How does a binder cover a greasy surface when charged groups sit right beside the grease? That is the problem on this mostly helical face of mannosyltransferase OCH1 from Lacticaseibacillus. Aromatic and aliphatic side chains invite burial, while neighbouring aspartates, arginines and amides need water or a polar partner.

The target, possibly a single domain of the protein: MIPKIIHYVWIGGAKPDSVQKNIDNWKKVLAGYTLQEWNEHNWDISKNQFAKYFYDKKQFAFVGDAIRVDVLNRIGGIYLDSGCLIRPPYLQPS

The starting nanobody: QVQLVESGGGLVQAGGSLRLSCAASGSISSLRIEGWYRQAPGKQRELVAAINPYGTTLYADSVKGRFTLSRDNAKNTVYLQMNSLKPEDTAVYYCNVLQSRQYWGQGTQVTVSS

Structure prediction before any mutation:
């Protein structure tokens, strides 16, 4: 059984309004799921040497990789890859 | 739990090559980051190379172009091919697997003589 939690990561700066609007729409469509954002304030980068290395280099996609492997192994659920919002055109925030 | 066994270290002359292997066993997740760190005497442990679950490889600037990381998922083994070795590459090399926590091997000594 996969837990009804959807994880996503936002690291390295302010979230654009268009991304927040998309997240708010996901909350409406995905009733019954908990949407969990992971960021510098709720995931301790200093405790993970891989994440710390790339955070200091401002290569935030790799910090996201560290968070993804942690939360899916530890908690389970579904991961919305923030890199997919940056890479594939179909996930453009606006 | 995950157990990591390194092999392939040793003494080599400058300009030479070594191939390190790291075999992983135990509760291995397909969602993992694997790699190599090294620690020279009196220095902090530093990242050398890593590979993410999607096959993207990453290298420290000091080894880029000389070292190659590869993975055999069927054997749960990663390899570090080290070419054009320099005395400053002398260190204990540690295999690392990152899942919900980091797992470390015991380390293998690489010594590069001039």
């Amino acid at each position: 059984m996969i837990p009804k939690i959807i994880h996503y990561v936002w690291i390295g700066g302010a979230k654009p309004d268009s991304v927040q609007k998309n997240i708010d729409n996901w909350k409406k469509v995905l009733a019954g799921y908990t949407l969990q954002e992971w960021n510098e304030h709720n995931w301790d980068i200093s405790k993970n040497q891989f994440a710390k290395y790339f955070y200091d280099k401002k290569q935030f996609a790799f910090v996201g990789d560290a968070i993804r492997v942690d939360v899916l192994n530890r908690i389970g659920g579904i991961y919305l890859d923030s890199g997919c919002l940056i890479r594939p055109p179909y996930l453009q925030p606006s | 739990q995950v157990q990591l066994v390194e092999s392939g270290g040793g003494l080599v002359q400058a300009g030479g090559s070594l191939r390190l292997s790291c075999a992983a066993s135990g509760s291995i997740s397909s969602l993992r980051i694997e790699g190599w760190y090294r620690q020279a005497p009196g220095k902090q442990r530093e990242l050398v190379a890593a590979i993410n679950p999607y096959g993207t490889t990453l290298y420290a600037d000091s080894v880029k172009g000389r070292f190659t990381l590869s993975r055999d998922n069927a054997k749960n083994t990663v390899y570090l091919q080290m070419n054009s070795l320099k005395p400053e590459d002398t260190a204990v090399y540690y295999c690392n697997v990152l899942q919900s926590r980091q797992y470390w091997g015991q380390g293998t000594q690489v010594t590069v003589s001039s």

Numbering runs sequentially along each chain, with no antibody scheme. All structures and effects here come from computer prediction, and none has been checked by experiment.

At the start, the binder's Ile33, Leu47, Ala50 and Leu58 cover a patch formed by the target's Phe50, Tyr53, Phe54, Phe62 and Val69. Binder Asn52 and Tyr54 hydrogen-bond to target Asp65 and Arg68, respectively. Each round edits the parent, meaning the best design so far.

What does L31I do in CDR1? It leaves predicted binding about level, and the parent stays. Binder Leu31 lies against the target's Leu72 and hydrogen-bonds through its backbone to Asn73. Isoleucine preserves both and also touches Val69, so this spot seems to accept either hydrocarbon shape.

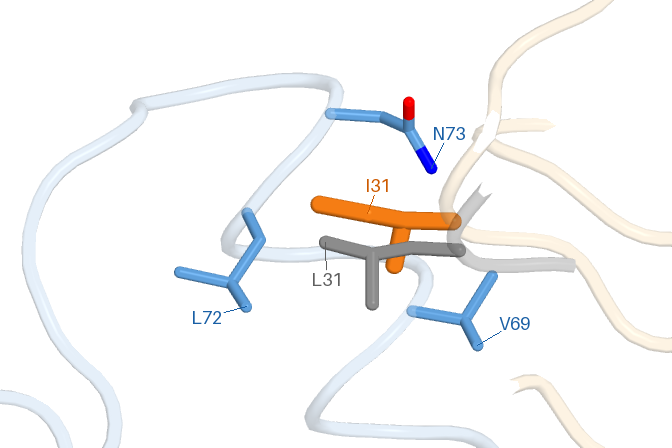
L31I beside the target's Val69, Leu72 and Asn73, with the old side chain gray, the new one orange and target residues blue. Throughout, dashed lines are the polar contacts of just the one model drawn; some don't hold up in repeat predictions, and the text doesn't count them.

How does S100F fare in CDR3? It is predicted to weaken binding sharply and is dropped. The binder's small Ser100 rests against target Arg74, whereas with phenylalanine the model cannot place the nanobody reliably. A large nonpolar ring may suit this polar spot poorly.

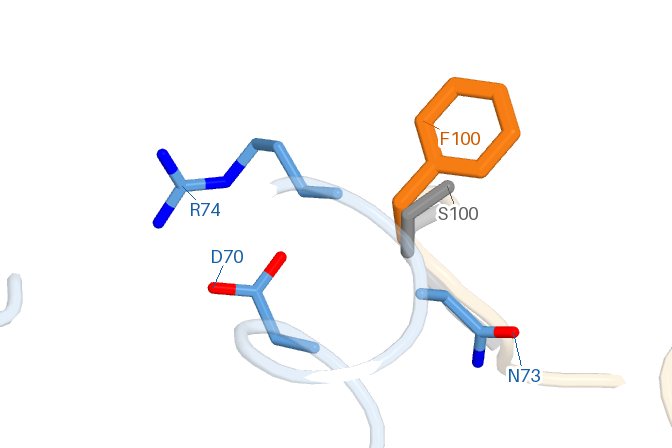
S100F near the target's Asp70, Asn73 and Arg74.

And S100H, at the same position? The calculation shows no real preference, so serine remains. Histidine trades the contact with target Arg74 for one with Asn73. Since a ring can fit, phenylalanine's difficulty may have more to do with polarity than size.

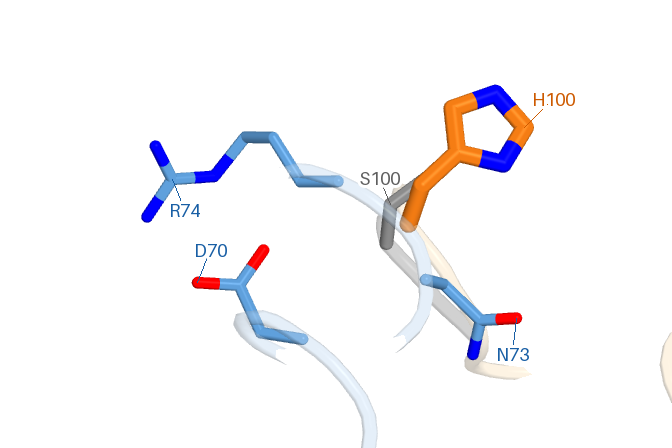
S100H with target residues Asp70, Asn73 and Arg74.

What happens with I33M in CDR1? The predicted effect is strongly negative, and the edit is discarded. Binder Ile33 sits centrally, against the target's Phe50, Asp65 and Val69. Methionine is also hydrophobic, but longer and more flexible, and it yields no dependable complex, hinting that shape matters here.

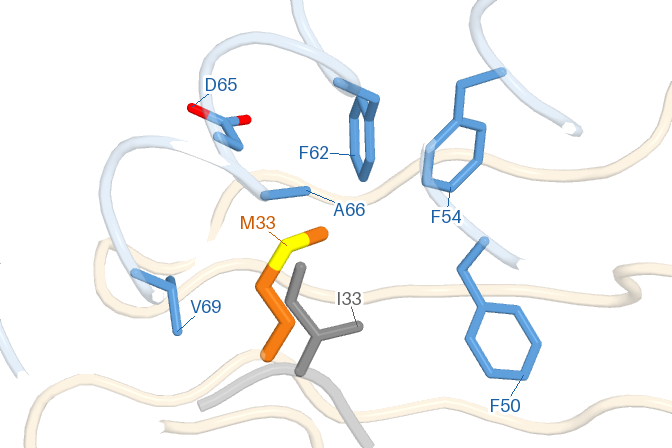
I33M among the target's Phe50, Phe54, Phe62, Asp65, Ala66 and Val69.

What about the isomer swap I33L? This design is far less likely to bind, by the model, so Ile33 stays. No trustworthy arrangement emerges, although leucine only moves a branch one carbon outward. Branching next to the backbone may help the residue fit between target Phe50 and Val69, or steady the binder's own strand.

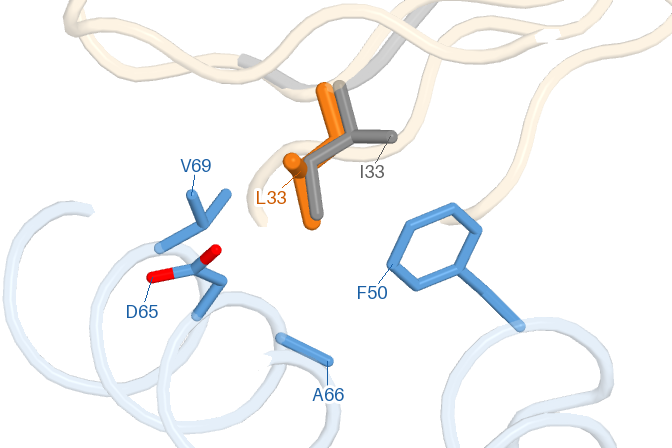
I33L near the target's Phe50, Asp65, Ala66 and Val69.

How does L31N/L58F/Q102D, spanning all three CDRs, compare? The calculation heavily disfavors it, and the parent stands. Asparagine puts an amide where the binder met target Leu72. Phenylalanine enlarges the residue nestled among target Phe50, Phe54 and Phe62, and aspartate charges a position that only grazed Asn48, Gln49 and Phe50. The binder's placement becomes uncertain, and blame cannot be assigned to one edit.

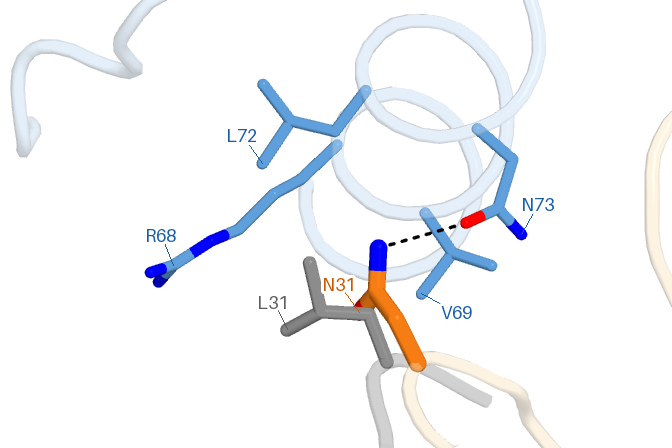
L31N with the target's Arg68, Val69, Leu72 and Asn73.

Where does S100V lead? Predicted binding falls steeply, with no convincing complex, and serine is kept. Valine is smaller than the tolerated histidine, so bulk alone is an unlikely cause. Like phenylalanine, it has no polar group to offer near the target's Asn73 and Arg74.

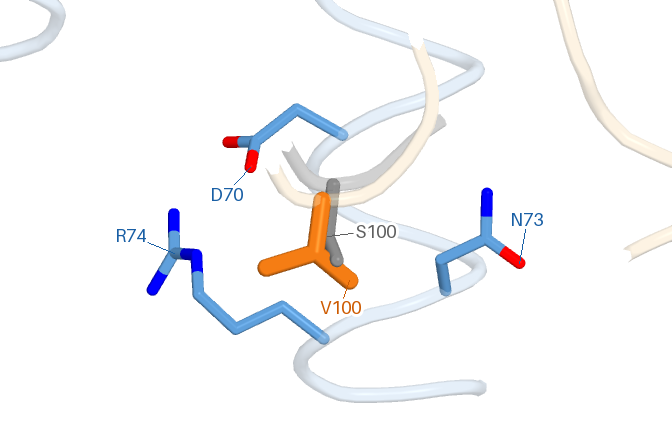
S100V beside target residues Asp70, Asn73 and Arg74.

What does P53R do in CDR2? It is predicted to weaken binding greatly and is set aside. Binder Pro53 touches the target's Val69 and restricts the loop's backbone. Arginine removes that restraint and brings a positive charge near target Arg68, either of which could explain why the model finds no settled fit.

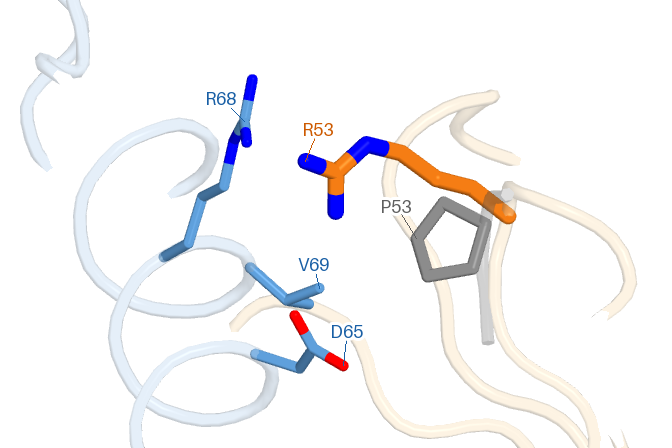
P53R near the target's Asp65, Arg68 and Val69.

Back in CDR1, what comes of L31R? The predicted effect is large and negative, so Leu31 remains. Arginine replaces a compact hydrocarbon beside target Leu72 with a long, charged chain, and no reliable binding geometry results. The cost of pulling water away from that charge is a plausible cause.

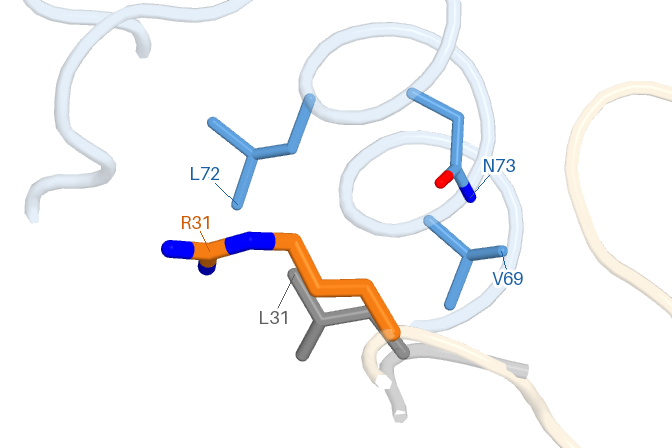
L31R alongside the target's Val69, Leu72 and Asn73.

And L31K? Lysine is strongly disfavored by the calculation and is not kept. It too leaves the complex unresolved. With isoleucine tolerated and both cations rejected, the surface around the target's Val69 and Leu72 appears to prefer an uncharged, aliphatic partner.

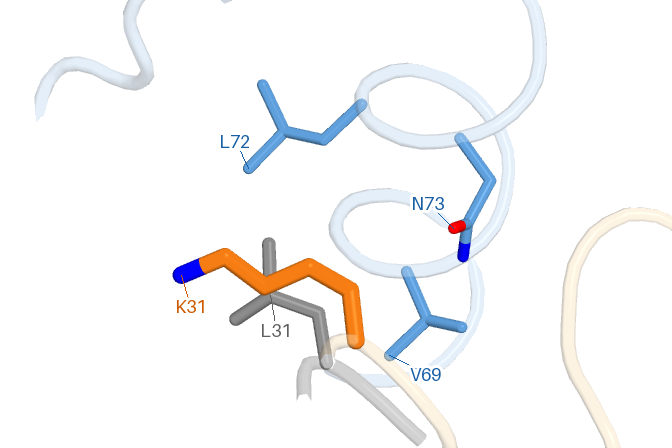
L31K alongside the same target residues, Val69, Leu72 and Asn73.

What follows from N52G/Y54F/L58D in CDR2? The model rates binding much less likely, and the parent is unchanged. Glycine removes the amide that bonds to target Asp65, phenylalanine lacks the hydroxyl of the tyrosine that bonds to Arg68, and aspartate points a charge at the target's phenylalanine cluster. That charge looks costly, but the model offers no credible complex and the edits cannot be separated.

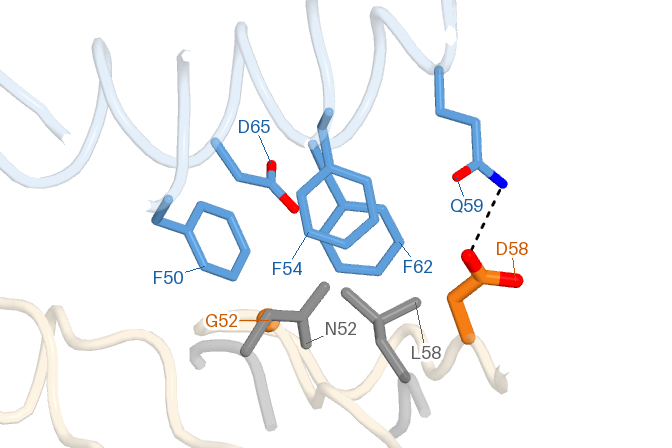
L58D and N52G with the target's Phe50, Phe54, Gln59, Phe62 and Asp65.

How does Y54F/G55R/Q102Y perform? It is predicted to strengthen binding and becomes the parent. The binder's new Phe54 gives up the hydrogen bond to target Arg68 but lies across Asp65, Arg68 and Val69. Where Gly55 made no lasting contact, binder Arg55 forms a salt bridge with Asp65, bonds to the backbone of Ala61 and leans on Phe62.

In CDR3, binder Tyr102 turns a glancing touch into packing against target Asn48 and Gln49, with a hydrogen bond to the Phe50 backbone. Both the charge pairing and the broader ring plausibly help, though no edit is tested alone.

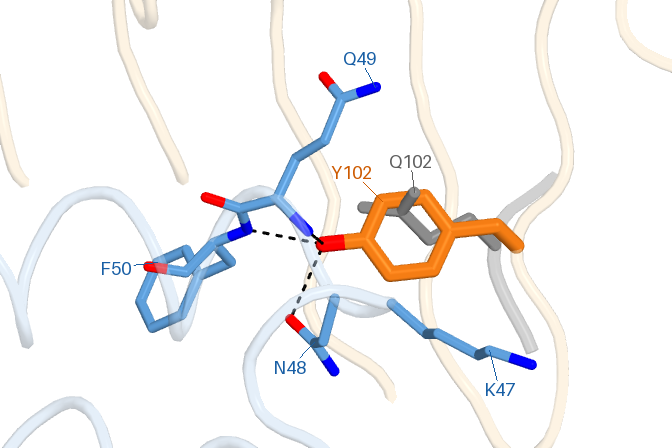
Q102Y near the target's Lys47, Asn48, Gln49 and Phe50.

What is the effect of R55W/L58G/S100W? The prediction is severely negative, and none of it is carried forward. Tryptophan at binder position 55 cannot form the salt bridge to target Asp65, and glycine strips away the side chain covering the phenylalanine cluster. The other tryptophan displaces a serine that bonds to the target's Arg74 backbone in this parent. Any of these could account for the model's failure to seat the binder.

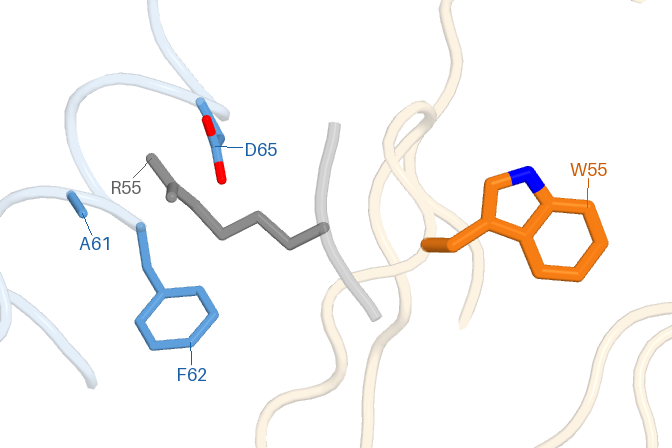
R55W beside the target's Ala61, Phe62 and Asp65.

What does R32P/I33T/Y102I change? Predicted binding hardly moves, so the parent is retained, but the nanobody sits differently. Binder Pro32 loses arginine's faint contact with target Val69. Thr33 leaves Phe50 and Val69, touching Phe62 and hydrogen-bonding to Asp65 and Arg68. Binder Ile102 meets Phe50 without tyrosine's hydrogen bond.

The binder's Ser29 and Leu31 release target Asn73, and Leu31 also leaves Leu72, bonding its backbone to Arg68 instead. Binder Ala50 and Phe54 reach target Phe62 and Tyr79, respectively. Threonine branches like isoleucine, which fits the shape argument, though the companion edits and shift make this weak evidence.

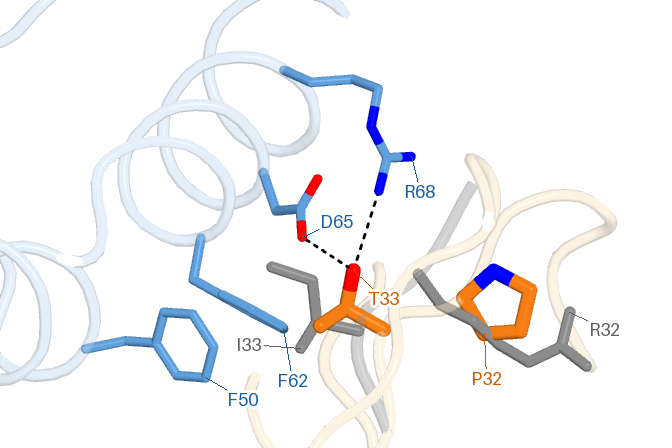
I33T and R32P with the target's Phe50, Phe62, Asp65 and Arg68, the old binder overlaid on the new pose.

How about Q99F in CDR3? The predicted effect is neutral, and glutamine stays. Binder Gln99 only brushes the target's Val69, Asp70 and Asn73, while phenylalanine settles against Asn73. A ring on that polar edge probably buries little hydrophobic target surface.

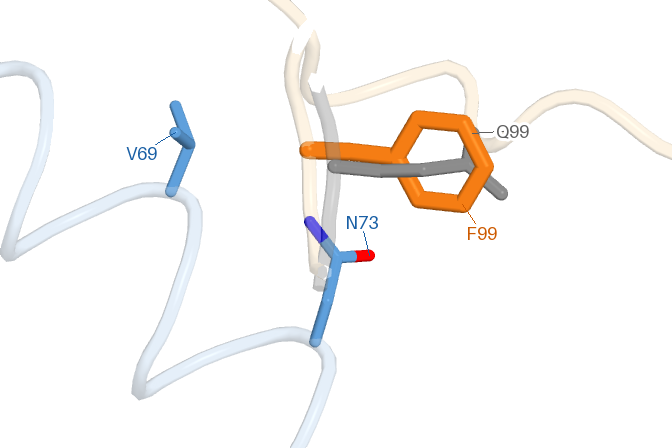
Q99F near the target's Val69 and Asn73.

What do the edits S29T/N52G/S100M do together? They are predicted to weaken binding drastically and are left behind. Threonine adds a methyl where binder Ser29 bonds to target Asn73, glycine deletes the amide paired with Asp65, and methionine puts a nonpolar chain near Arg74. No well-defined complex remains. The methionine fits the earlier pattern at position 100, but the cause is not isolated.

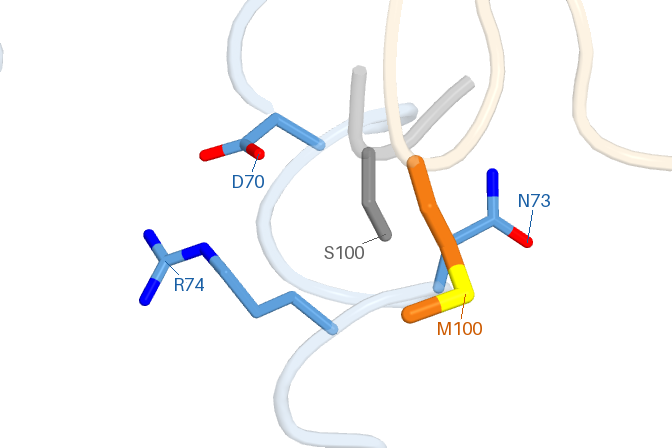
S100M with the target's Asp70, Asn73 and Arg74.

What does L98F bring to CDR3? The calculation favors it, making it the new parent. Binder Leu98 rests on target Ala66, whereas phenylalanine spans Asn48, Ala66, Val69 and Asp70. The ring probably fills the space above the small alanine more completely. Nearby, binder Gln99 gains a backbone hydrogen bond to target Asn73, while Ile33 loses touch with Asp65.

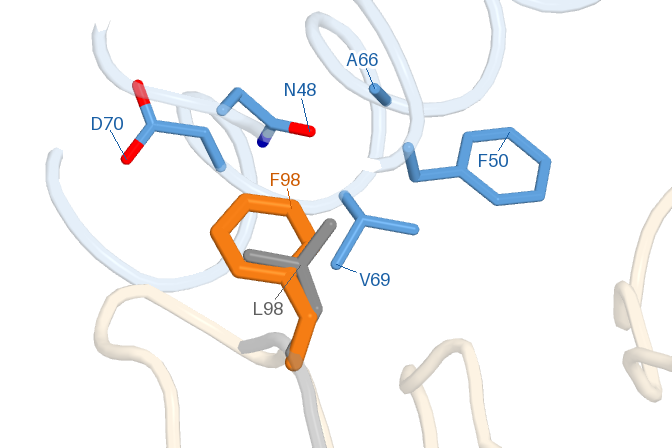
L98F among the target's Asn48, Phe50, Ala66, Val69 and Asp70.

And R101G, in the same loop? This design is more likely to bind, by the model, and the edit is kept. Neither arginine nor glycine makes steady contact with the target, and binder Tyr102 even loses a hydrogen bond to target Asn48, so the contacts do not explain the gain. Glycine may let CDR3 bend more comfortably.

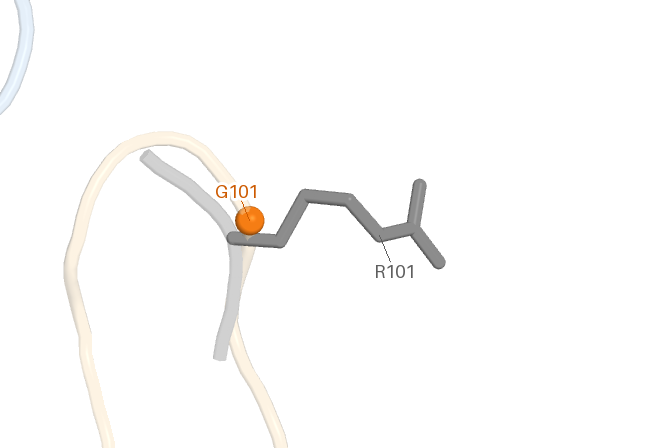
R101G, with no target residue near enough to be drawn.

The best design overall carries Y54F/G55R/L98F/R101G/Q102Y. Its interface is modelled with confidence, and it is far more likely to bind than the start, by the model.

Its sequence: QVQLVESGGGLVQAGGSLRLSCAASGSISSLRIEGWYRQAPGKQRELVAAINPFRTTLYADSVKGRFTLSRDNAKNTVYLQMNSLKPEDTAVYYCNVFQSGYYWGQGTQVTVSS

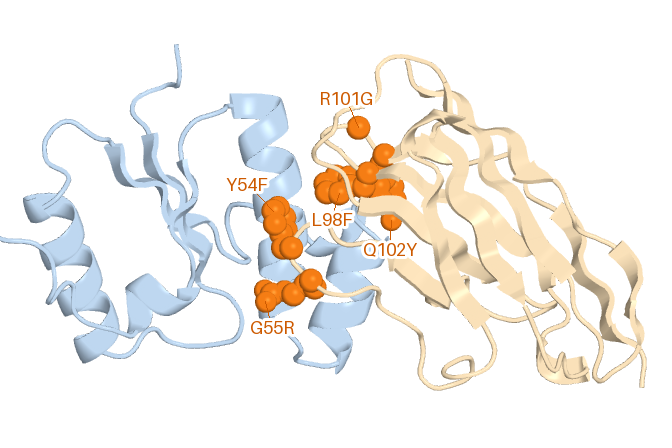
The whole final complex, with the target pale blue, the binder pale orange and side chains that differ from the start as orange spheres.

So what does this target want? The predictions favor a closely fitted hydrophobic centre, with binder Ile33, Leu47, Ala50 and Leu58 over the target's aromatic patch, leucine or isoleucine at binder position 31, and Phe98 above target Ala66. Around it, the best design pairs binder Asn52 and Arg55 with target Asp65, lays binder Phe54 along Arg68 and Val69, and bonds Ser29 to Asn73. Binder Tyr37, Tyr102 and Trp104 gather around target Gln49. Support for binder Phe54, Arg55 and Tyr102 applies to them as a group.

In the binder, the predictions also favor a polar residue such as serine or histidine at position 100 and glycine at 101. They argue against positive charge at 31, arginine in place of Pro53, leucine or methionine at 33, and nonpolar side chains at 100. Replacing Asn52 or Leu58 looks risky too, although those edits only appear in combination.